Mutating an antibody Fv against a putative quinol monooxygenase

The target was a putative quinol monooxygenase from Uliginosibacterium, and its site consisted of a helical surface with an adjoining loop and strand.

Target sequence: MSIHVFASVTPKPEHLAAAEAILREAVTHSRKEPGCLRYDLFRTVQGEPGFQFFETYTDQAALAAHAQSAHFQTLKEQITPLLARPLAISITTAVDVAV

Starting Fv: VH: EVQLQESGPSLVKPSQTLSLTCSVTGDDITSKRWSWIRKFPGNKLEYMGYIREDGRAYYHPSLKSRISITRDTSKNQHYLQLSSVTTEDTATYYCANQFLDYWGEGTLVTVSA VL: DIVLTQSPATLSVTPGDSVSLSCRASQSLGFFYHWYQQKSHESPRLLIKYLSLRASGIPSRFSGSGSGTDFTLSINSVETEDFGMYFCQQDTWGPETFGGGTKLEIK

Predicted structure:
Amino acid sequence: MSIHVFASVTPKPEHLAAAEAILREAVTHSRKEPGCLRYDLFRTVQGEPGFQFFETYTDQAALAAHAQSAHFQTLKEQITPLLARPLAISITTAVDVAV
Amino acid sequence: EVQLQESGPSLVKPSQTLSLTCSVTGDDITSKRWSWIRKFPGNKLEYMGYIREDGRAYYHPSLKSRISITRDTSKNQHYLQLSSVTTEDTATYYCANQFLDYWGEGTLVTVSA
Amino acid sequence: DIVLTQSPATLSVTPGDSVSLSCRASQSLGFFYHWYQQKSHESPRLLIKYLSLRASGIPSRFSGSGSGTDFTLSINSVETEDFGMYFCQQDTWGPETFGGGTKLEIK
């Protein structure tokens, strides 16, 4: 039923601050979507500097609405030239998730 | 109901600039993003690029040196220009909305000497 | 660019048959994956968006599925109006690309 998304964003080192600003804007807009139940942004502690998202959507249609939103398309346009490598995205459903 | 219609010359000579117009009715072009796609002989589709609500355009990297997408908001039209064409640019050209669920009728452009 | 390889190039069937059209991506696409139909002398029509969501007005005999790099369009009980070209398309990250197409034709 619910869809959970894990995404990894690895900016070039010289773009870390700019990427964070862009990602923070995406968080603000995504949390306003009726079907977006969770949209959390994390900073990597070890290894290659970067960011991670944990997202939850009510269903597949809600995830599609997120993908078509103006703010997601803006995020895609702004972040892509700053990346060291392509975004890594995993779309999952729950096996055991705490409430 | 959104409708899109391509127009422009059906024949262009090599080395010239191909210029096409997309006329949009049923929506304001500044409220959406609009795309150009072409279909080559042999049924190969190529996404060419799009224009944003604010007029900034984004292009497929393989075309970036030759392509321009612009608009005239007072006419509710957006435009494709492709410079330095060759016979390999012969295709049916479509305009569409960003998510490709509304397409124009398409216009065949032949590039030949 | 992400390359989408469609197979078979041509699929000949009798109305009433059920068929599957294949699209394989050069790297994982996940969710950002779409199918279009194009009949002779018509513009492409969106059938399936985001892996498995039918576009408005698309009959339930069309369905999409897949994971990783392998994606399928299924047509249960092909009708005569279904013959034509079928394209897969992706719009994940980077340039949008299309598959080479599968022609569905009457046997």
């Amino acid at each position: 039923m619910s869809i959970h998304v894990f995404a990894s964003v690895t900016p070039k080192p010289e773009h870390l601050a700019a990427a964070e600003a862009i990602l923070r804007e995406a968080v603000t807009h995504s949390r306003k979507e009726p079907g977006c139940l969770r949209y959390d942004l994390f900073r990597t502690v070890q290894g290659e500097p970067g960011f991670q998202f944990f997202e939850t959507y009510t269903d597949q249609a809600a995830l599609a609405a997120h993908a078509q939103s103006a703010h997601f398309q803006t995020l895609k346009e702004q972040i892509t030239p700053l990346l060291a490598r392509p975004l890594a995205i995993s779309i999952t459903t729950a096996v055991d998730v705490a409430v | 109901e959104v409708q899109l219609q391509e127009s422009g010359p059906s024949l262009v000579k090599p080395s010239q600039t191909l210029s096409l117009t997309c006329s949009v009715t049923g929506d304001d072009i500044t409220s959406k993003r609009w795309s150009w796609i072409r279909k080559f002989p042999g049924n190969k589709l190529e996404y060419m690029g799009y224009i944003r609500e604010d007029g900034r355009a984004y292009y497929h990297p393989s075309l970036k040196s030759r392509i321009s997408i612009t608009r005239d908001t007072s006419k509710n039209q957006h435009y494709l220009q492709l410079s330095s064409v060759t016979t390999e640019d012969t295709a049916t050209y479509y305009c569409a909305n960003q998510f490709l669920d509304y397409w124009g009728e398409g216009t065949l452009v032949t590039v030949s000497a | 660019d992400i390359v989408l390889t469609q197979s078979p190039a041509t699929l000949s069937v009798t109305p009433g048959d059920s068929v599957s059209l294949s699209c394989r991506a050069s790297q994982s696409l996940g969710f950002f994956y779409h199918w279009y139909q194009q009949k002779s002398h018509e513009s492409p029509r969106l059938l399936i968006k985001y892996l498995s969501l039918r576009a408005s007005g698309i009959p339930s005999r069309f369905s999409g599925s897949g994971s990783g790099t392998d994606f399928t369009l299924s047509i249960n009980s092909v009708e005569t109006e279904d013959f034509g070209m079928y394209f897969c398309q992706q719009d994940t990250w980077g340039p949008e690309t299309f598959g080479g197409g599968t022609k569905l034709e009457i046997k």

Binder residues are marked HC (heavy chain) or LC (light chain), and unmarked residues belong to the target. Numbering is sequential along each chain. All structures and changes in binding were computed, and none was measured.

In the first baseline, the heavy chain met Q68, Q73 and E77, while the light chain lay along the surface from Q60 to K76 and reached L87 and I91.

The first candidate, HC R52L with LC S52T/D91E, was predicted to bind worse than the baseline. LC T52 kept the hydrogen bond to Q60, and LC E91 replaced a backbone hydrogen bond to K76 with a salt bridge. HC L52, however, lost arginine's salt bridge to E77, which may have outweighed that gain.

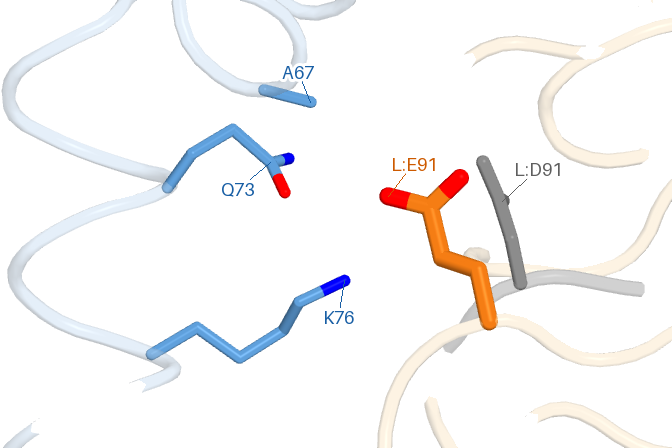
LC D91E near A67, Q73 and K76, with the old side chain gray, the new one orange and target residues blue. These views use one predicted model apiece and draw its polar contacts as dashes; some don't hold up in repeat predictions, and the text doesn't count them.

On the next prediction, HC F99S with LC F31L weakened binding. HC F99 had rested against Q68 and Q73, whereas serine only grazed Q68. LC L31 held L63 and I91 but lost Q60 and A64. Both smaller side chains probably covered too little surface.

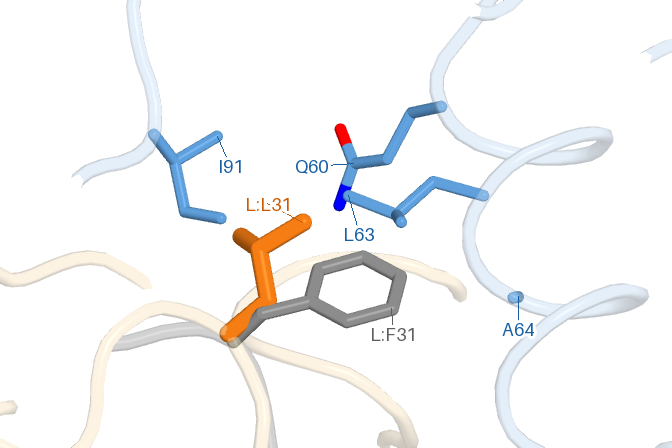
LC F31L beside Q60, L63, A64 and I91.

For HC Y50D with LC Y50T, modelled association was less favorable than the baseline's. HC D50 lost the hydrogen bond to E77, a fellow acid. LC T50 retained A64 but gave up Q60, A67 and Q68, and new contacts from LC F31 and LC L51 apparently did not compensate.

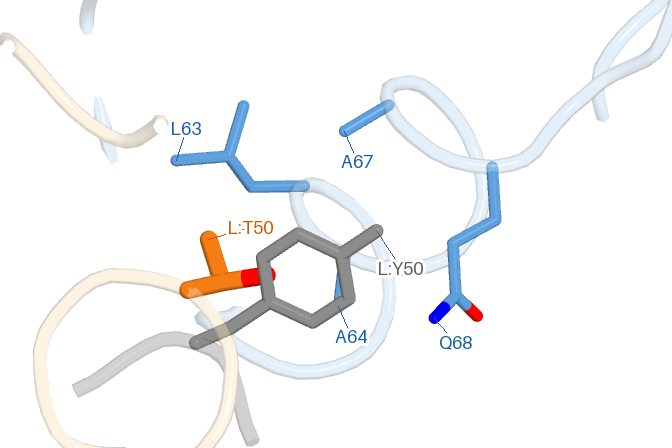
LC Y50T beside L63, A64, A67 and Q68.

Predicted binding after HC F99L with LC F31I was worse than the baseline's. HC L99 lost Q73, and LC I31 lost Q60 and A64. Both remained hydrophobic, suggesting that a ring's size and shape mattered beyond its oily character.

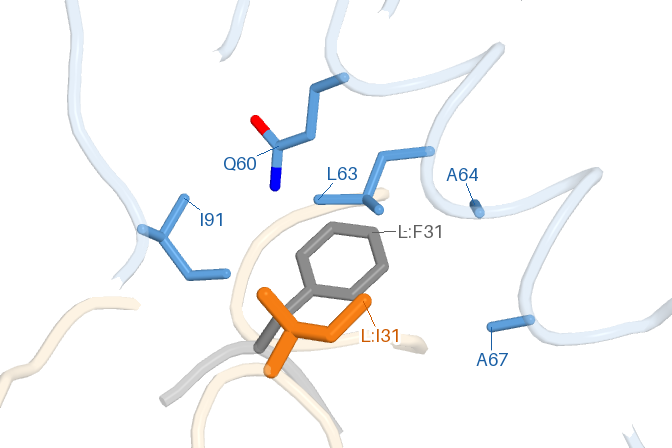
LC F31I beside Q60, L63, A64, A67 and I91.

LC Y50R/T92G was predicted to make binding much weaker. LC R50 still lay against A64 and A67, but lost Q68 and the backbone hydrogen bond to Q60. LC G92 lost its counterpart to K76, perhaps because glycine loosened the loop.

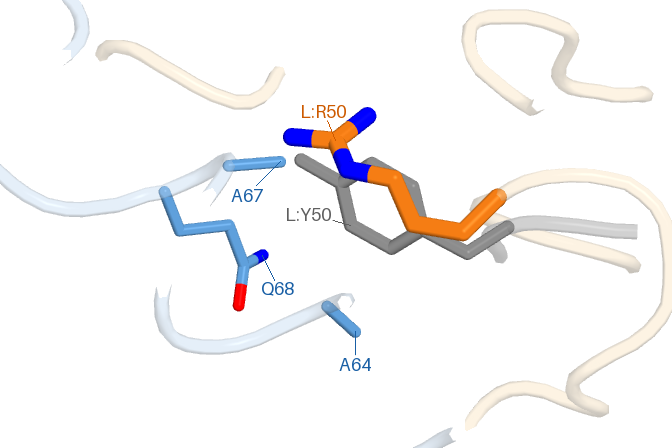
LC Y50R beside A64, A67 and Q68.

For HC R33W with LC G30S/T92F, computed association was favored over the baseline. HC W33 traded a salt bridge with E77 for packing against Q73. LC S30 brushed the strand, while LC F92 lost the backbone hydrogen bond to K76 and touched the target only lightly. Broader coverage may have repaid the polar losses, though no mutation could be credited alone. This became the baseline.

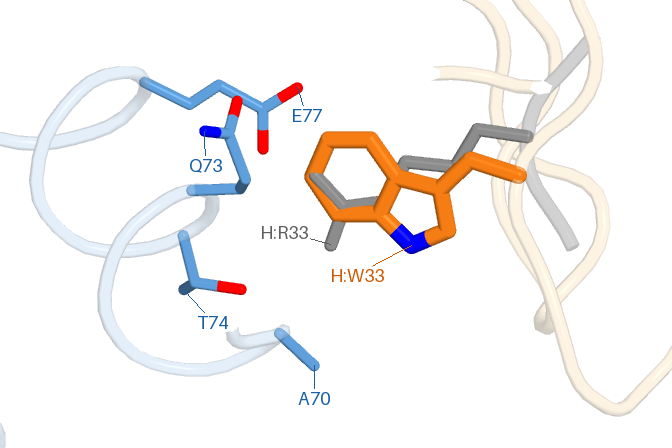
HC R33W beside A70, Q73, T74 and E77.

Binding after LC Y50F/S52I/F92Q was predicted to be worse than that of the new baseline. LC F50 lost A64, and LC I52 had no hydroxyl to bond with Q60. These losses seemingly outweighed a new hydrogen bond from LC Q92 to the L87 backbone.

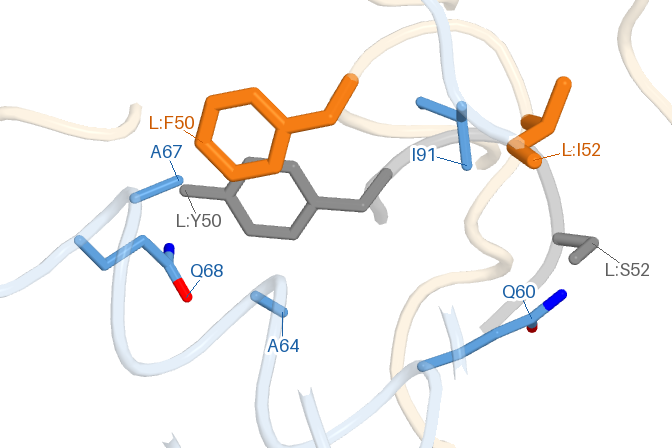
LC Y50F/S52I beside Q60, A64, A67, Q68 and I91.

HC Q98R with LC L29V strengthened predicted binding. HC R98 kept the hydrogen bond to Q73, and LC position 29 still made no lasting contact. Elsewhere, HC W33 gained A70, while HC R52 and HC Y58 formed hydrogen bonds to T74 and E77, respectively. The benefit may therefore have been indirect. Both mutations were carried forward.

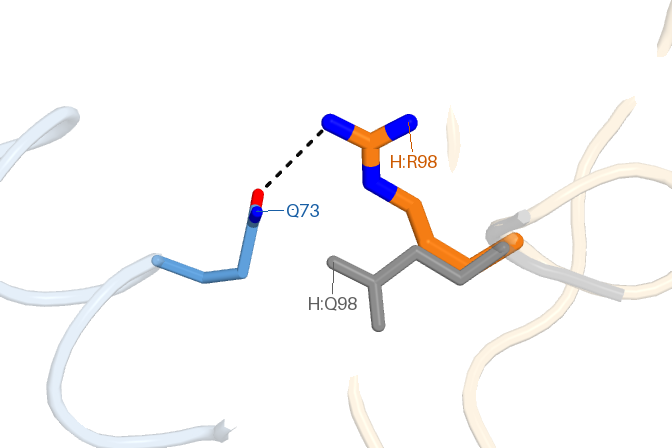
HC Q98R beside Q73.

With LC F32I/Y50W, modelled association was strongly disfavored relative to the baseline. LC I32 lost the packing against A67 and F72, a likely cost. LC W50 covered the same residues as tyrosine but exchanged the Q68 hydrogen bond for a backbone one to Q60. HC R98 also came near the similarly charged K76.

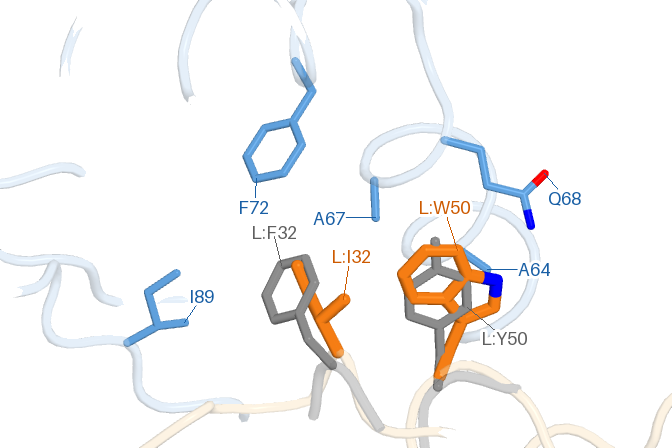
LC F32I/Y50W beside A64, A67, Q68, F72 and I89.

Predicted binding after HC Y50F with LC W93R was on par with the baseline, which was retained. HC F50 lost the hydrogen bond to E77, and LC R93 lost tryptophan's packing against T80, L83 and P86. The contacts did not explain this tolerance.

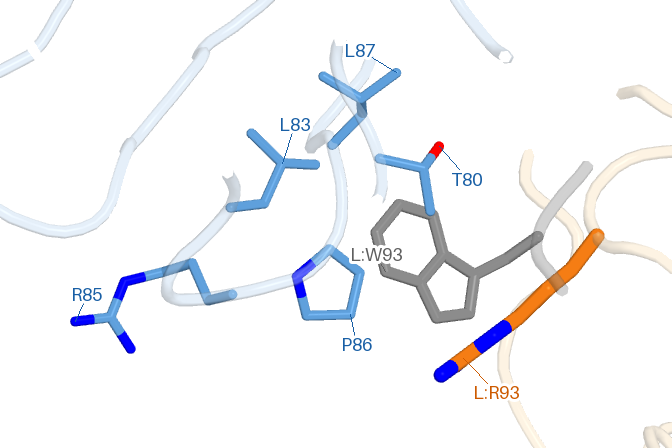
LC W93R near T80, L83, R85, P86 and L87.

LC F32I/Y50L was expected to weaken binding greatly. LC I32 only skimmed A67 and F72, LC L50 lost A67 and the Q68 hydrogen bond, and HC R98 again approached K76. Branched side chains seemed poor substitutes for rings here, where small alanines leave room for a broad, flat partner.

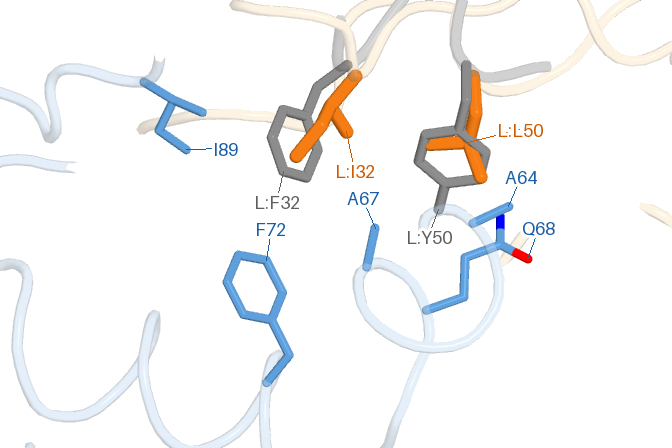
LC F32I/Y50L beside A64, A67, Q68, F72 and I89.

For HC K32I with LC G94W, predicted association was more favorable than the baseline's. Neither position touched the target consistently before or after, so the contacts offered no explanation, although an effect on loop shape was possible. The pair joined the baseline.

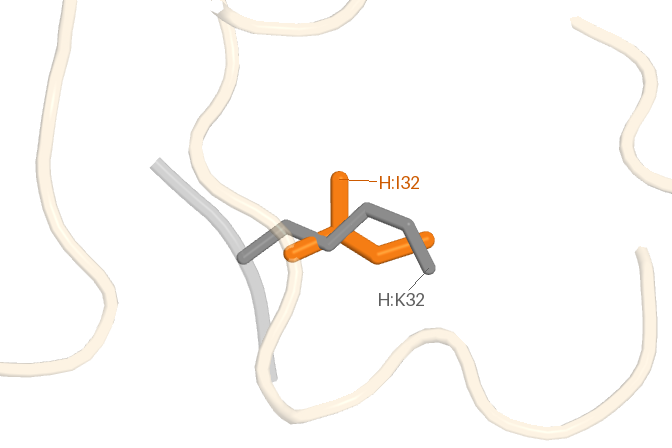
HC K32I, with no target residue close enough to draw.

Computed binding after HC F99S with LC S52Y was far worse than the baseline's. HC S99 gained a hydrogen bond to Q68 but left Q73. LC Y52 kept its bond to Q60 and added packing there, yet its neighbors lost contacts with A67, Q68 and I91. Removing one ring and crowding in another may both have hurt.

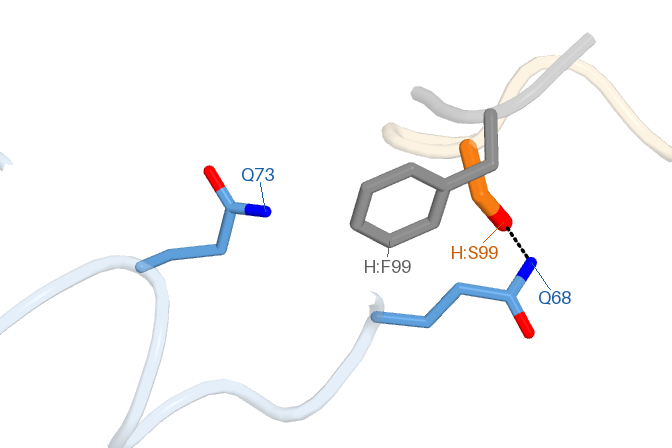
HC F99S beside Q68 and Q73.

In the model, LC F31N/S52N made binding weaker. LC N52 preserved the hydrogen bond to Q60, but LC N31 kept only I91, losing L63, A67 and I89. A small polar amide was probably a poor match for that hydrophobic patch.

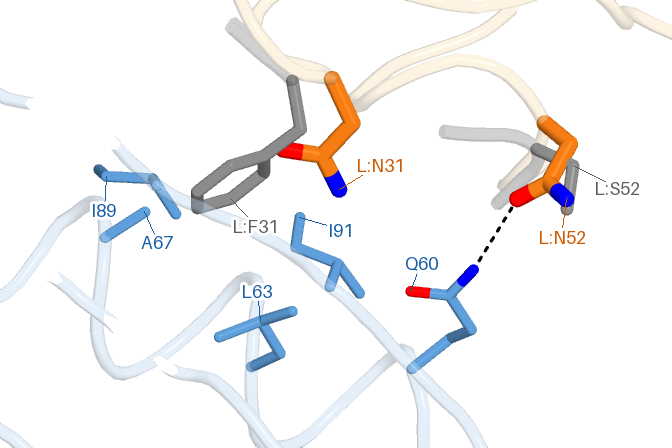
LC F31N/S52N beside Q60, L63, A67, I89 and I91.

For the candidate carrying LC F32Q/L51N/F92Y, association was predicted to be less favorable than the baseline's. LC Q32 no longer packed against A67 and F72, nor LC N51 against I91. LC Y92 added a hydrogen bond to the L87 backbone and reached I89, apparently too little to repay the lost hydrophobic contact.

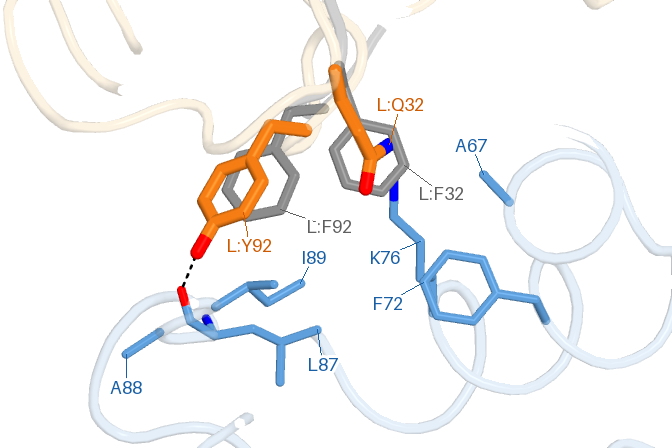
LC F32Q/F92Y beside A67, F72, K76, L87, A88 and I89.

After LC F31L/Y50H, predicted binding fell far below the baseline's. LC L31 lost A67 and I89. LC H50 kept tyrosine's packing partners but, like tryptophan, swapped the Q68 hydrogen bond for a backbone one to Q60. LC L51 and LC L53 also lost packing, suggesting a looser fit across the loop.

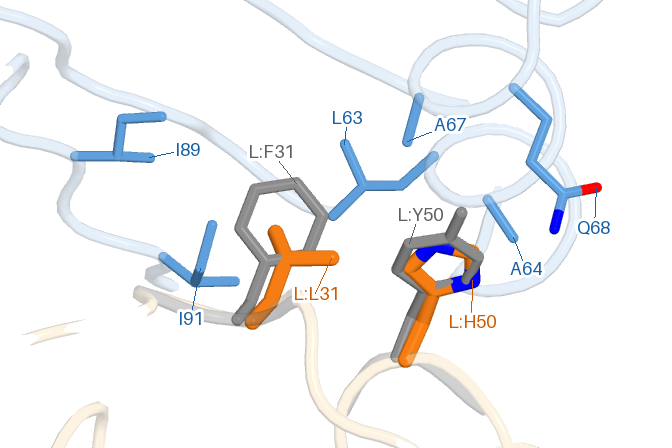
LC F31L/Y50H beside L63, A64, A67, Q68, I89 and I91.

HC Y50R/Y58F weakened computed binding. Both hydroxyl bonds to E77 disappeared, and HC R50 formed no salt bridge in their place, although HC R56 gained one. Since HC Y50F had been tolerated in an earlier pair, the cost may have come from HC F58 or from accommodating arginine. Contacts with Q68 and Q73 were also lost.

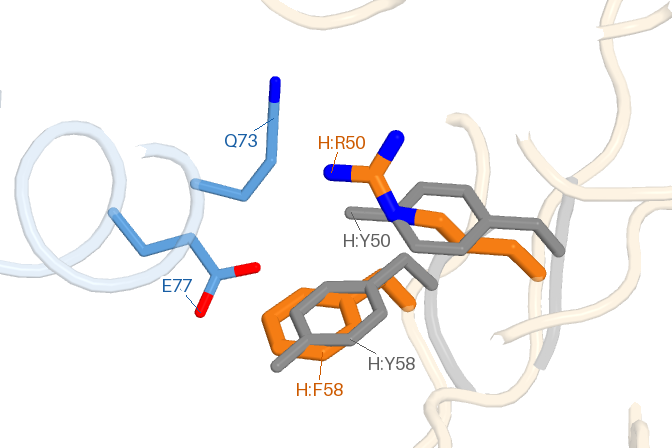
HC Y50R/Y58F beside Q73 and E77.

For HC W33Y with LC F31P/F92L, modelled association was strongly disfavored relative to the baseline. HC Y33 lost A70, LC L92 shifted from K76 to L87, and LC P31 retained only I91. Proline may have distorted the loop as well as uncovering the hydrophobic patch.

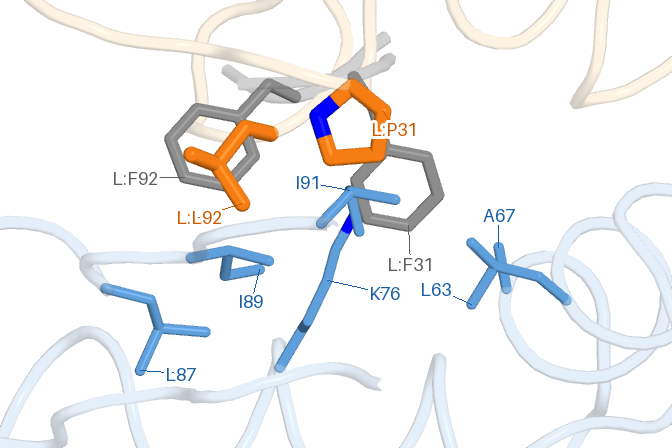
LC F31P/F92L beside L63, A67, K76, L87, I89 and I91.

The best design combined HC K32I/R33W/Q98R with LC L29V/G30S/T92F/G94W. It was predicted to bind far better than the starting Fv, and its interface was modelled with confidence.

Final Fv: VH: EVQLQESGPSLVKPSQTLSLTCSVTGDDITSIWWSWIRKFPGNKLEYMGYIREDGRAYYHPSLKSRISITRDTSKNQHYLQLSSVTTEDTATYYCANRFLDYWGEGTLVTVSA VL: DIVLTQSPATLSVTPGDSVSLSCRASQSVSFFYHWYQQKSHESPRLLIKYLSLRASGIPSRFSGSGSGTDFTLSINSVETEDFGMYFCQQDFWWPETFGGGTKLEIK

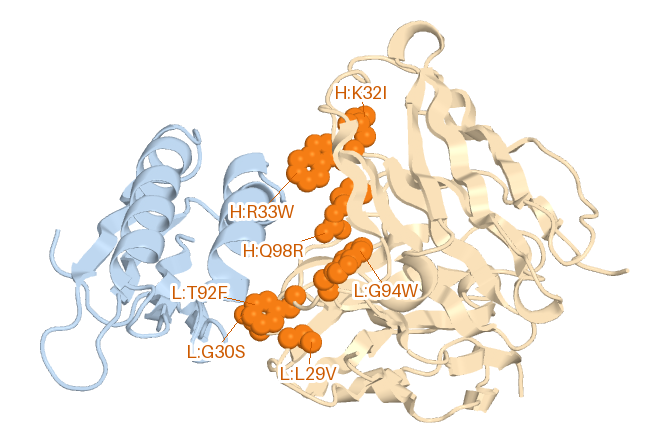
The final complex, with the target pale blue, the binder pale orange and mutated side chains as orange spheres.

Because mutations always came in groups, the preferences at single positions remain inferences. The predictions favored an aromatic core: LC F31 over L63, A67, I89 and I91, LC F32 against A67 and F72, LC Y50 along A64, A67 and Q68, and HC F99 against Q68 and Q73. HC W33 extended this cover to A70, with LC L51 on I91 and LC F92 on K76.

Around that core, the predictions favored polar partners: a small hydrogen-bonding residue such as LC S52 for Q60, HC R98 for Q73, HC R52 for T74 and E77, and HC Y58 for E77. The HC Y50 hydroxyl and the LC W93 ring appeared more dispensable. The changes to avoid were small, aliphatic or polar replacements for the core rings, and even other aromatics at LC position 50. No candidate that gave up a core ring matched its baseline in predicted binding, even when it gained a hydrogen bond.